An aspartate in a loop of L-threonylcarbamoyladenylate synthase marked the site for this nanobody, offering a charged side chain among prolines and other nonpolar residues. All structures and outcomes here came from computation, not from measurement.

Target sequence: MSDIDRAADAVRDGELVVYPTETVYGLGADALDSDAVGRVFDAKGRDRSKPISLAVPSVPAALQYVRATERERRFMATFLPGPVTVLCRSREPVPGVLTAGRDRVGVRVPDHPIALALCERAETPITATSANVSGRGSVRRLDELDPELREATAATLDGGETPGTESSVVDPTSETIHRRGALADDIETWFETH

Starting nanobody sequence: DVQLVESGGGLVQAGGSLRLSCAASGFTFSTYSMYWGRQAPGKGREWVSGISRFTGSTAYASSVKGRFTISRDNAKNTLYLQMNNLKPEDTALYYCARTLATPAELLGGGLYHWGQGTQVTVSS

Here is the predicted structure of the unmutated complex.
């Protein structure tokens, strides 16, 4: 059984895992399991008013969890897989704990083979949030992982050192970049030409 | 059809070097992130290195960092892996892969489009 298979089984069992992306290491749990999402908040010390995004293995998979407009779908086709989190209106079964009670959820298709394989084999969207205690720096190598998070996770997937840039968080409908990270200038250009 | 063809493998003594190539065809190479993976006998596939389609930034598995260098030549549609200071534990079948960036590939089996692989054997 591969390390990815073990991590996917852990996600399905409601456990937490750490996985690499093309930005930073992520802390993953079954995004549809309210109790598992709650454990992500607890492990990070994250304010429950701050929503958590979800990761999926593909844009078609994302559309099962969001109601994307035609413009939002075109935006996704341009930038996903990639270091961009797209805010769309959520649909059931996305739980309120994940969205912090809002009607929108961030969706990402990570551009990293380990993250994509995990998302595929878990057969559920996975929380997309940095693998760090809130208020501390992003984790780029597993040896930087806070002991609290290491104790709280059932599996860690080693992808070496990640680049450390943050994803951009974008609402294509309002043409708003809520967080300027990777590709922010390309995204602004896309808004101007579409 | 998407094709990825690896070459450059072989038998090398520990401490030696090899350069792997991956020739790509059937898609617009420059618009995809590319990866090297490997599979040792009796083990599952292990991610080795990647290079981003957007930024050109590179990442490496801890076991190879500092010894392996990934690069790409978009004009030649070719991905490379320079492997230095090889160790017996690097013995594996090495594959190149790209992201599943099109809807058709996202609906198919497997997450990646893998090549056939090239064998690297490191003797002590």

Residues were numbered sequentially along each chain, not by an antibody scheme. The aspartate, target D111, formed hydrogen bonds with S33 and Y35 of the binder's CDR1. In CDR2, R53 bonded to the backbone of target P81, and F54 lay against target F79, P83 and L183. CDR3 placed L111 and Y112 along the target helix spanning P113 to E120, while framework residues W47, S62 and K65 also reached the target. Each candidate was compared with the template, meaning the best design up to that point.

S57->Q + Y112->F was predicted to strengthen binding. In CDR2, the longer glutamine rested on target P163, which serine had only grazed. In CDR3, phenylalanine gave up tyrosine's hydrogen bond to the target P113 backbone but kept its ring against P113 and L116. Binder L111 gained contact with target P57, and Y35 lost its bond to the D111 backbone. Better packing may have outweighed the lost bonds, though neither replacement could be credited alone. This candidate became the template.

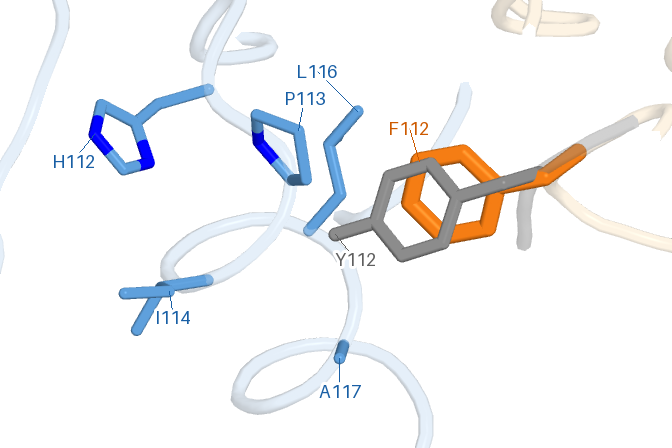
Y112->F is shown beside target H112, P113, I114, L116 and A117, with the old side chain gray, the new one orange and target residues blue. Dashes in these pictures mark polar contacts in a single prediction; the description keeps to bonds found in a majority of the models.

Y35->W + S52->K sharply decreased predicted affinity. Binder Y35 had bonded to target D111 and leaned on P113, while S52 in CDR2 just brushed D111. The candidate could not be placed reliably, so its contacts were unknown. Tryptophan is bulkier and lacks the hydroxyl, but the lysine could also have been responsible.

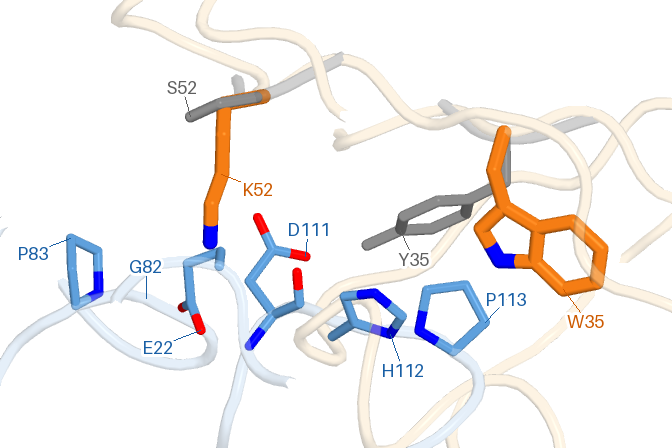
Y35->W + S52->K is laid onto the template's pose near target E22, P83, D111 and P113.

T55->P, in CDR2, was predicted to be deleterious. Threonine's faint contact with target L183 disappeared. Although binder R53 gained a bond to the target F79 backbone, W47 lost target G159, K65 lost its salt bridge to E161, and F112 lost P113. Such scattered changes suggested that proline's restricted backbone altered how the binder sat.

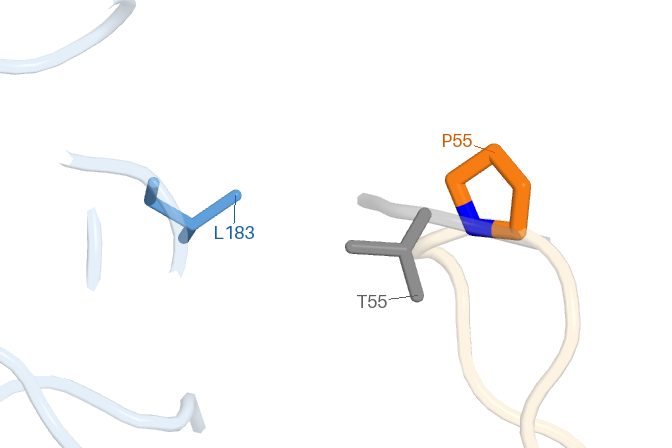
T55->P is shown next to target L183.

Y35->A + R53->K was predicted to weaken binding greatly. Alanine removed the ring and hydroxyl that had met target P113 and D111. Lysine kept the charge of R53 but not its broad guanidinium group, well suited to the backbone bonds it had made with target L80 and P81. No dependable pose emerged, and either loss could have mattered.

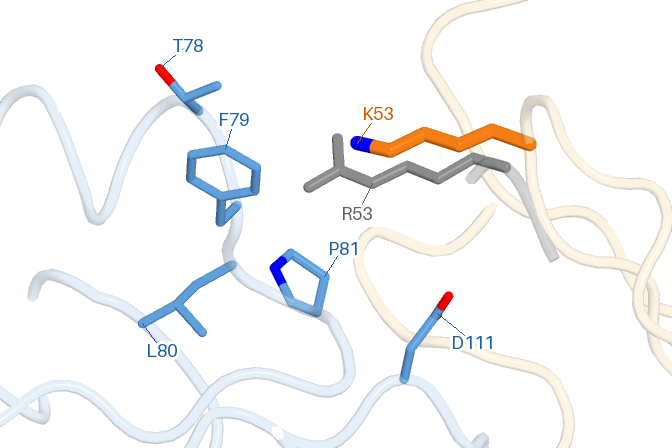
R53->K is overlaid on the template's pose with target T78, F79, L80, P81 and D111.

With Y35->F + A101->V, predicted affinity fell steeply. Phenylalanine retained a ring but had no hydroxyl to offer target D111, and valine added branched bulk where CDR3 had touched target P81. The modelled placement was uncertain. Losing the hydrogen bond was a plausible cause, although the valine could not be excluded.

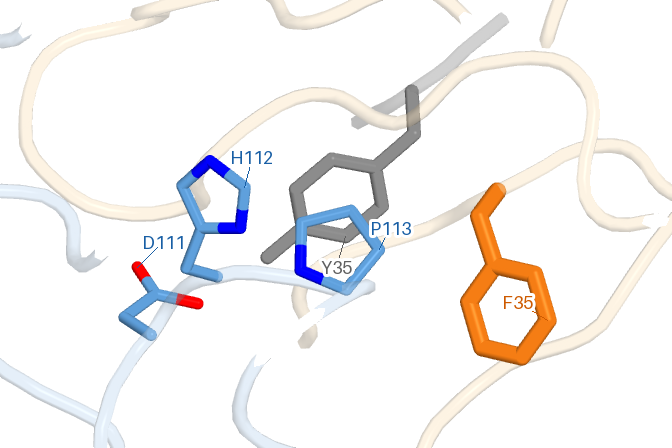
Y35->F appears with target D111, H112 and P113.

F54->P was predicted to weaken binding. The CDR2 phenylalanine had covered target F79, P83 and L183, whereas the proline met target G160 in a different binding pose. Removing a large nonpolar ring while constraining the loop probably made the original arrangement less favorable.

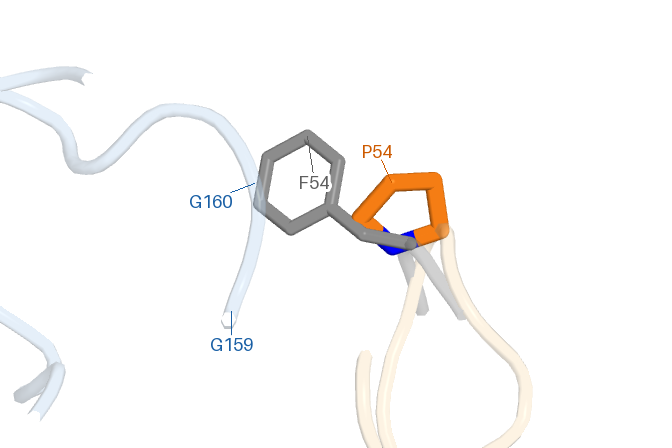
F54->P is shown near target G159 and G160, with the old binder laid onto the new pose.

Q57->R + L107->D was predicted to be strongly deleterious. Binder Q57 had rested on target P163, while L107 in CDR3 had no consistent partner on the target. Both replacements introduced charge, but without a trustworthy pose the contacts could not explain the result.

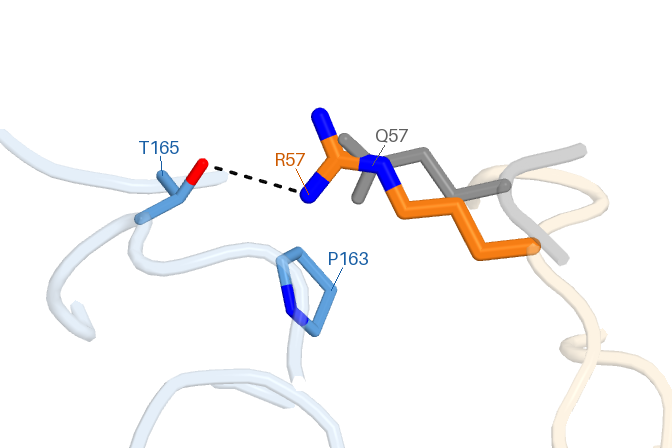
Q57->R is drawn beside target P163 and T165.

F54->L + P103->T decreased predicted affinity. Leucine still reached target F79 and L183 but no longer P83. In CDR3, proline's packing against target A77 gave way to a glancing contact between threonine and target P60. Binder T55 picked up L183, apparently too little to offset thinner nonpolar contact at the replaced positions.

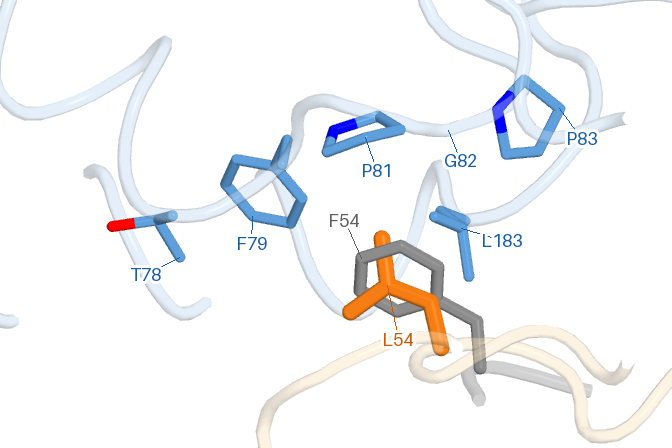
F54->L is shown among target F79, P81, G82, P83 and L183.

S33->D produced a large drop in predicted affinity. The CDR1 serine had hydrogen-bonded to target D111, and the candidate had no reliable pose. The likely reason was electrostatic: a small hydroxyl can donate a hydrogen bond to a carboxylate, whereas another carboxylate repels it.

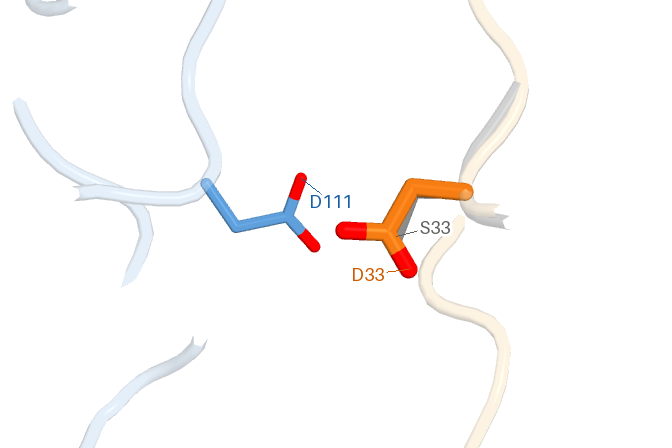
S33->D is laid onto the template's pose beside target D111.

S52->F produced a large rise in predicted affinity. Serine had scarcely reached target D111, but phenylalanine packed against E22, D111 and P163. Binder L100 also gained target P81, while F54 lost P83. The ring probably filled space left open between target loops, a reminder that even acidic residues offer carbon surfaces for packing. This replacement was carried into the template.

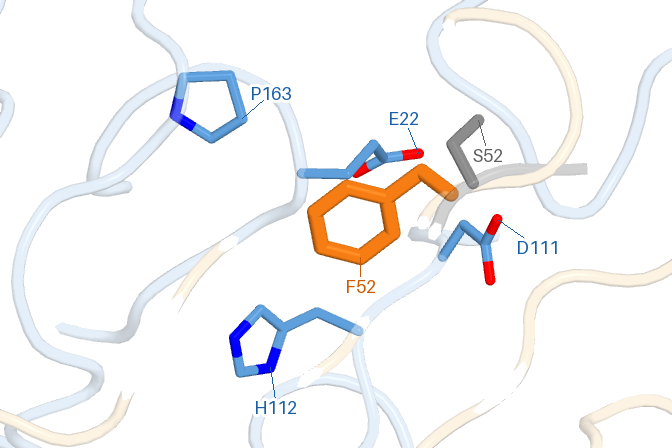
S52->F appears among target E22, D111, H112 and P163.

F54->H + Q57->K was predicted to be deleterious. Histidine bonded to the backbone of target F79 and P81, kept contact with F79 and L183, and exchanged G82 for P83. Lysine stayed on target P163 and bonded to T165, while binder L100 lost P81. These contacts did not readily explain the decline. One possibility was that the new bonds failed to repay the cost of stripping water from polar groups.

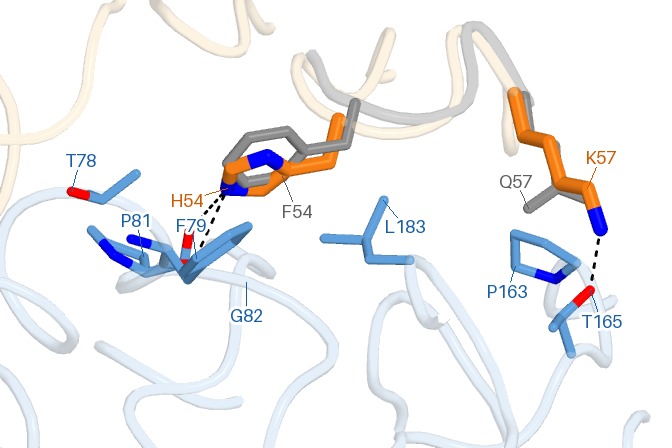
F54->H + Q57->K is shown with target F79, P81, G82, P163, T165 and L183.

A101->R + L106->Y, both in CDR3, was predicted to be beneficial. Neither old residue had a persistent target contact in this template. Tyrosine settled against target S58 and P60, while arginine skimmed A77, T78, L80 and P81. Binder R53 traded its backbone bond with target L80 for one with T78, F54 regained P83, and L100 lost P81. The larger side chains seemed to extend the interface, though their separate shares were unknown. Both joined the template.

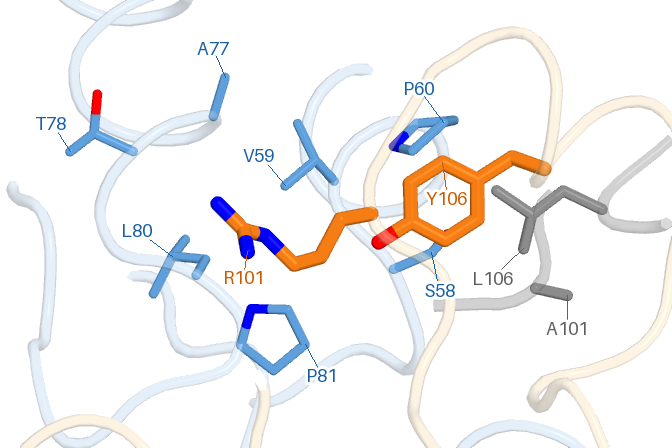
A101->R + L106->Y is drawn with target S58, P60, A77, T78, L80 and P81.

For F52->N + R53->W, predicted affinity decreased. Asparagine bonded to the target D111 backbone in place of the ring's broad packing. Tryptophan lay on target L183, abandoning arginine's bonds to the backbone of T78, F79 and P81. The pose shifted: binder T55 gained target P163, but W47 lost H112 and F54 lost F79 and P83. The site appeared to prefer a ring at 52 and a flexible donor at 53 over this roughly reversed arrangement.

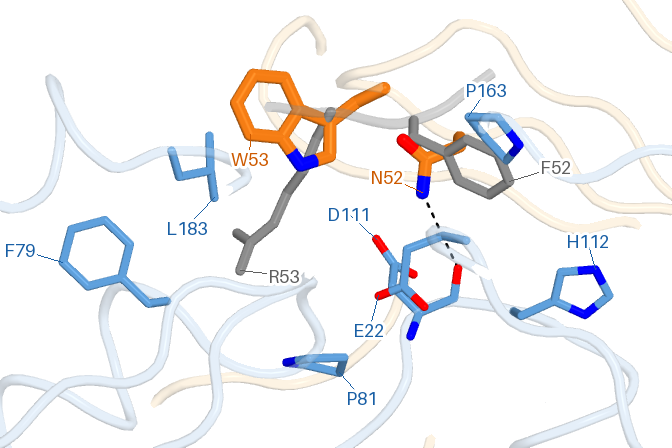
F52->N + R53->W is shown near target E22, F79, P81, D111, P163 and L183.

T99->N + L111->K, in CDR3, was predicted to weaken binding. Asparagine, like threonine, only brushed target P81, D111 and L116. Binder L111 had packed against target L116 and E120, but lysine merely grazed E120, forming no salt bridge despite the opposite charge. Binder R53 switched from target T78 back to L80, and F54 lost P83. Reduced packing on the helix was a reasonable, though unisolated, explanation.

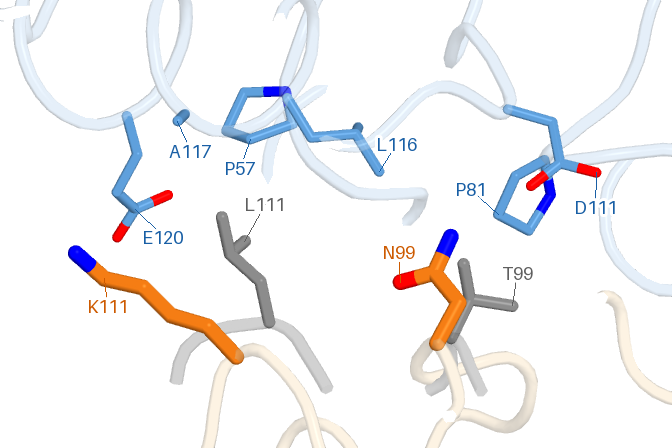
T99->N + L111->K appears beside target P81, D111, L116, A117 and E120.

L111->N + F112->M was predicted to be highly deleterious. Asparagine hydrogen-bonded to target E120 and methionine kept P113, but neither packed against target L116 as the old residues had. Binder F52 also lost its packing on target D111, and R53 its bond to T78. A polar contact seemed a poor substitute for covering the helix's nonpolar face.

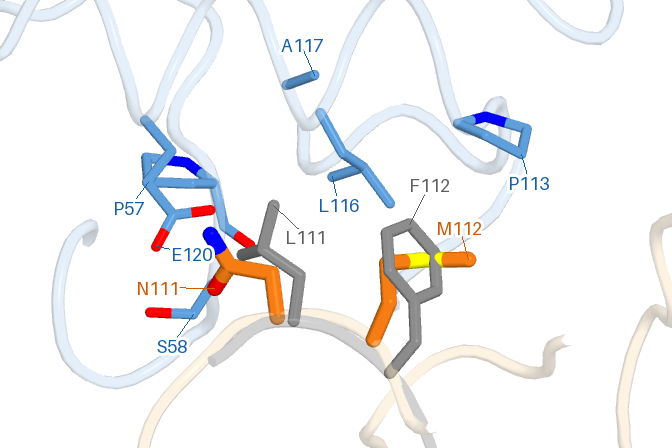
L111->N + F112->M is shown with target P57, S58, P113, L116, A117 and E120.

Y35->K + T99->M greatly decreased predicted affinity. Binder Y35 had combined a bond to target D111 with packing on P113, while T99 had made only light contacts. No pose could be assigned with confidence. Lysine might complement the aspartate's charge, but it lacks tyrosine's rigid ring, and methionine's extra length may also have interfered.

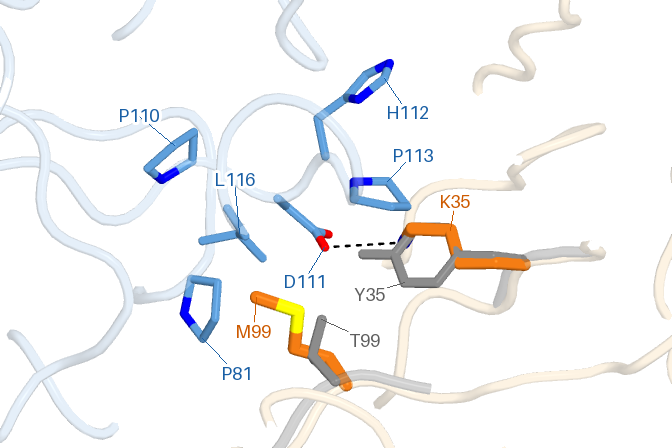
Y35->K + T99->M is drawn among target P81, P110, D111, H112, P113 and L116.

The best design overall carried S52->F + S57->Q + A101->R + L106->Y + Y112->F, and was predicted to bind far more strongly than the start, with a confidently modelled interface.

Final nanobody sequence: DVQLVESGGGLVQAGGSLRLSCAASGFTFSTYSMYWGRQAPGKGREWVSGIFRFTGQTAYASSVKGRFTISRDNAKNTLYLQMNNLKPEDTALYYCARTLRTPAEYLGGGLFHWGQGTQVTVSS

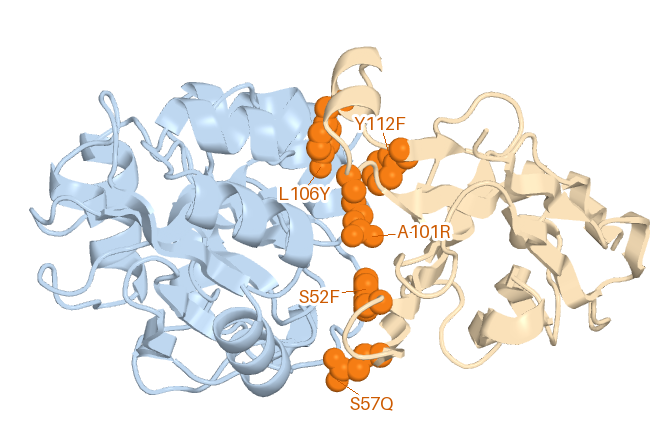
The whole final complex is shown with the target pale blue, the binder pale orange and the side chains that differ from the start as orange spheres.

The predictions favored a binder that surrounded target D111 with neutral hydroxyls at S33 and Y35 and an aromatic ring at 52, the only gain traced to a single replacement. They also favored arginine at 53 for the target backbone at T78, F79 and P81, phenylalanine at 54 for target F79, P83 and L183, and glutamine at 57 for target P163 and T165. In CDR3, nonpolar L111 and F112 covered the helix around target L116, and Y106 reached target S58 and P60. Framework W47 packed around target P113, while S62 and K65 paired with target D158 and E161, although these framework positions were never varied.

The predictions disfavored an acid at binder position 33, proline at 54 or 55, and polar side chains at 111. Every candidate that replaced Y35 was also predicted to bind much more weakly, though at both 35 and 111 another replacement always came along. In general, added hydrogen bonds did not make up for giving away a well-fitted nonpolar side chain in the modelled interface.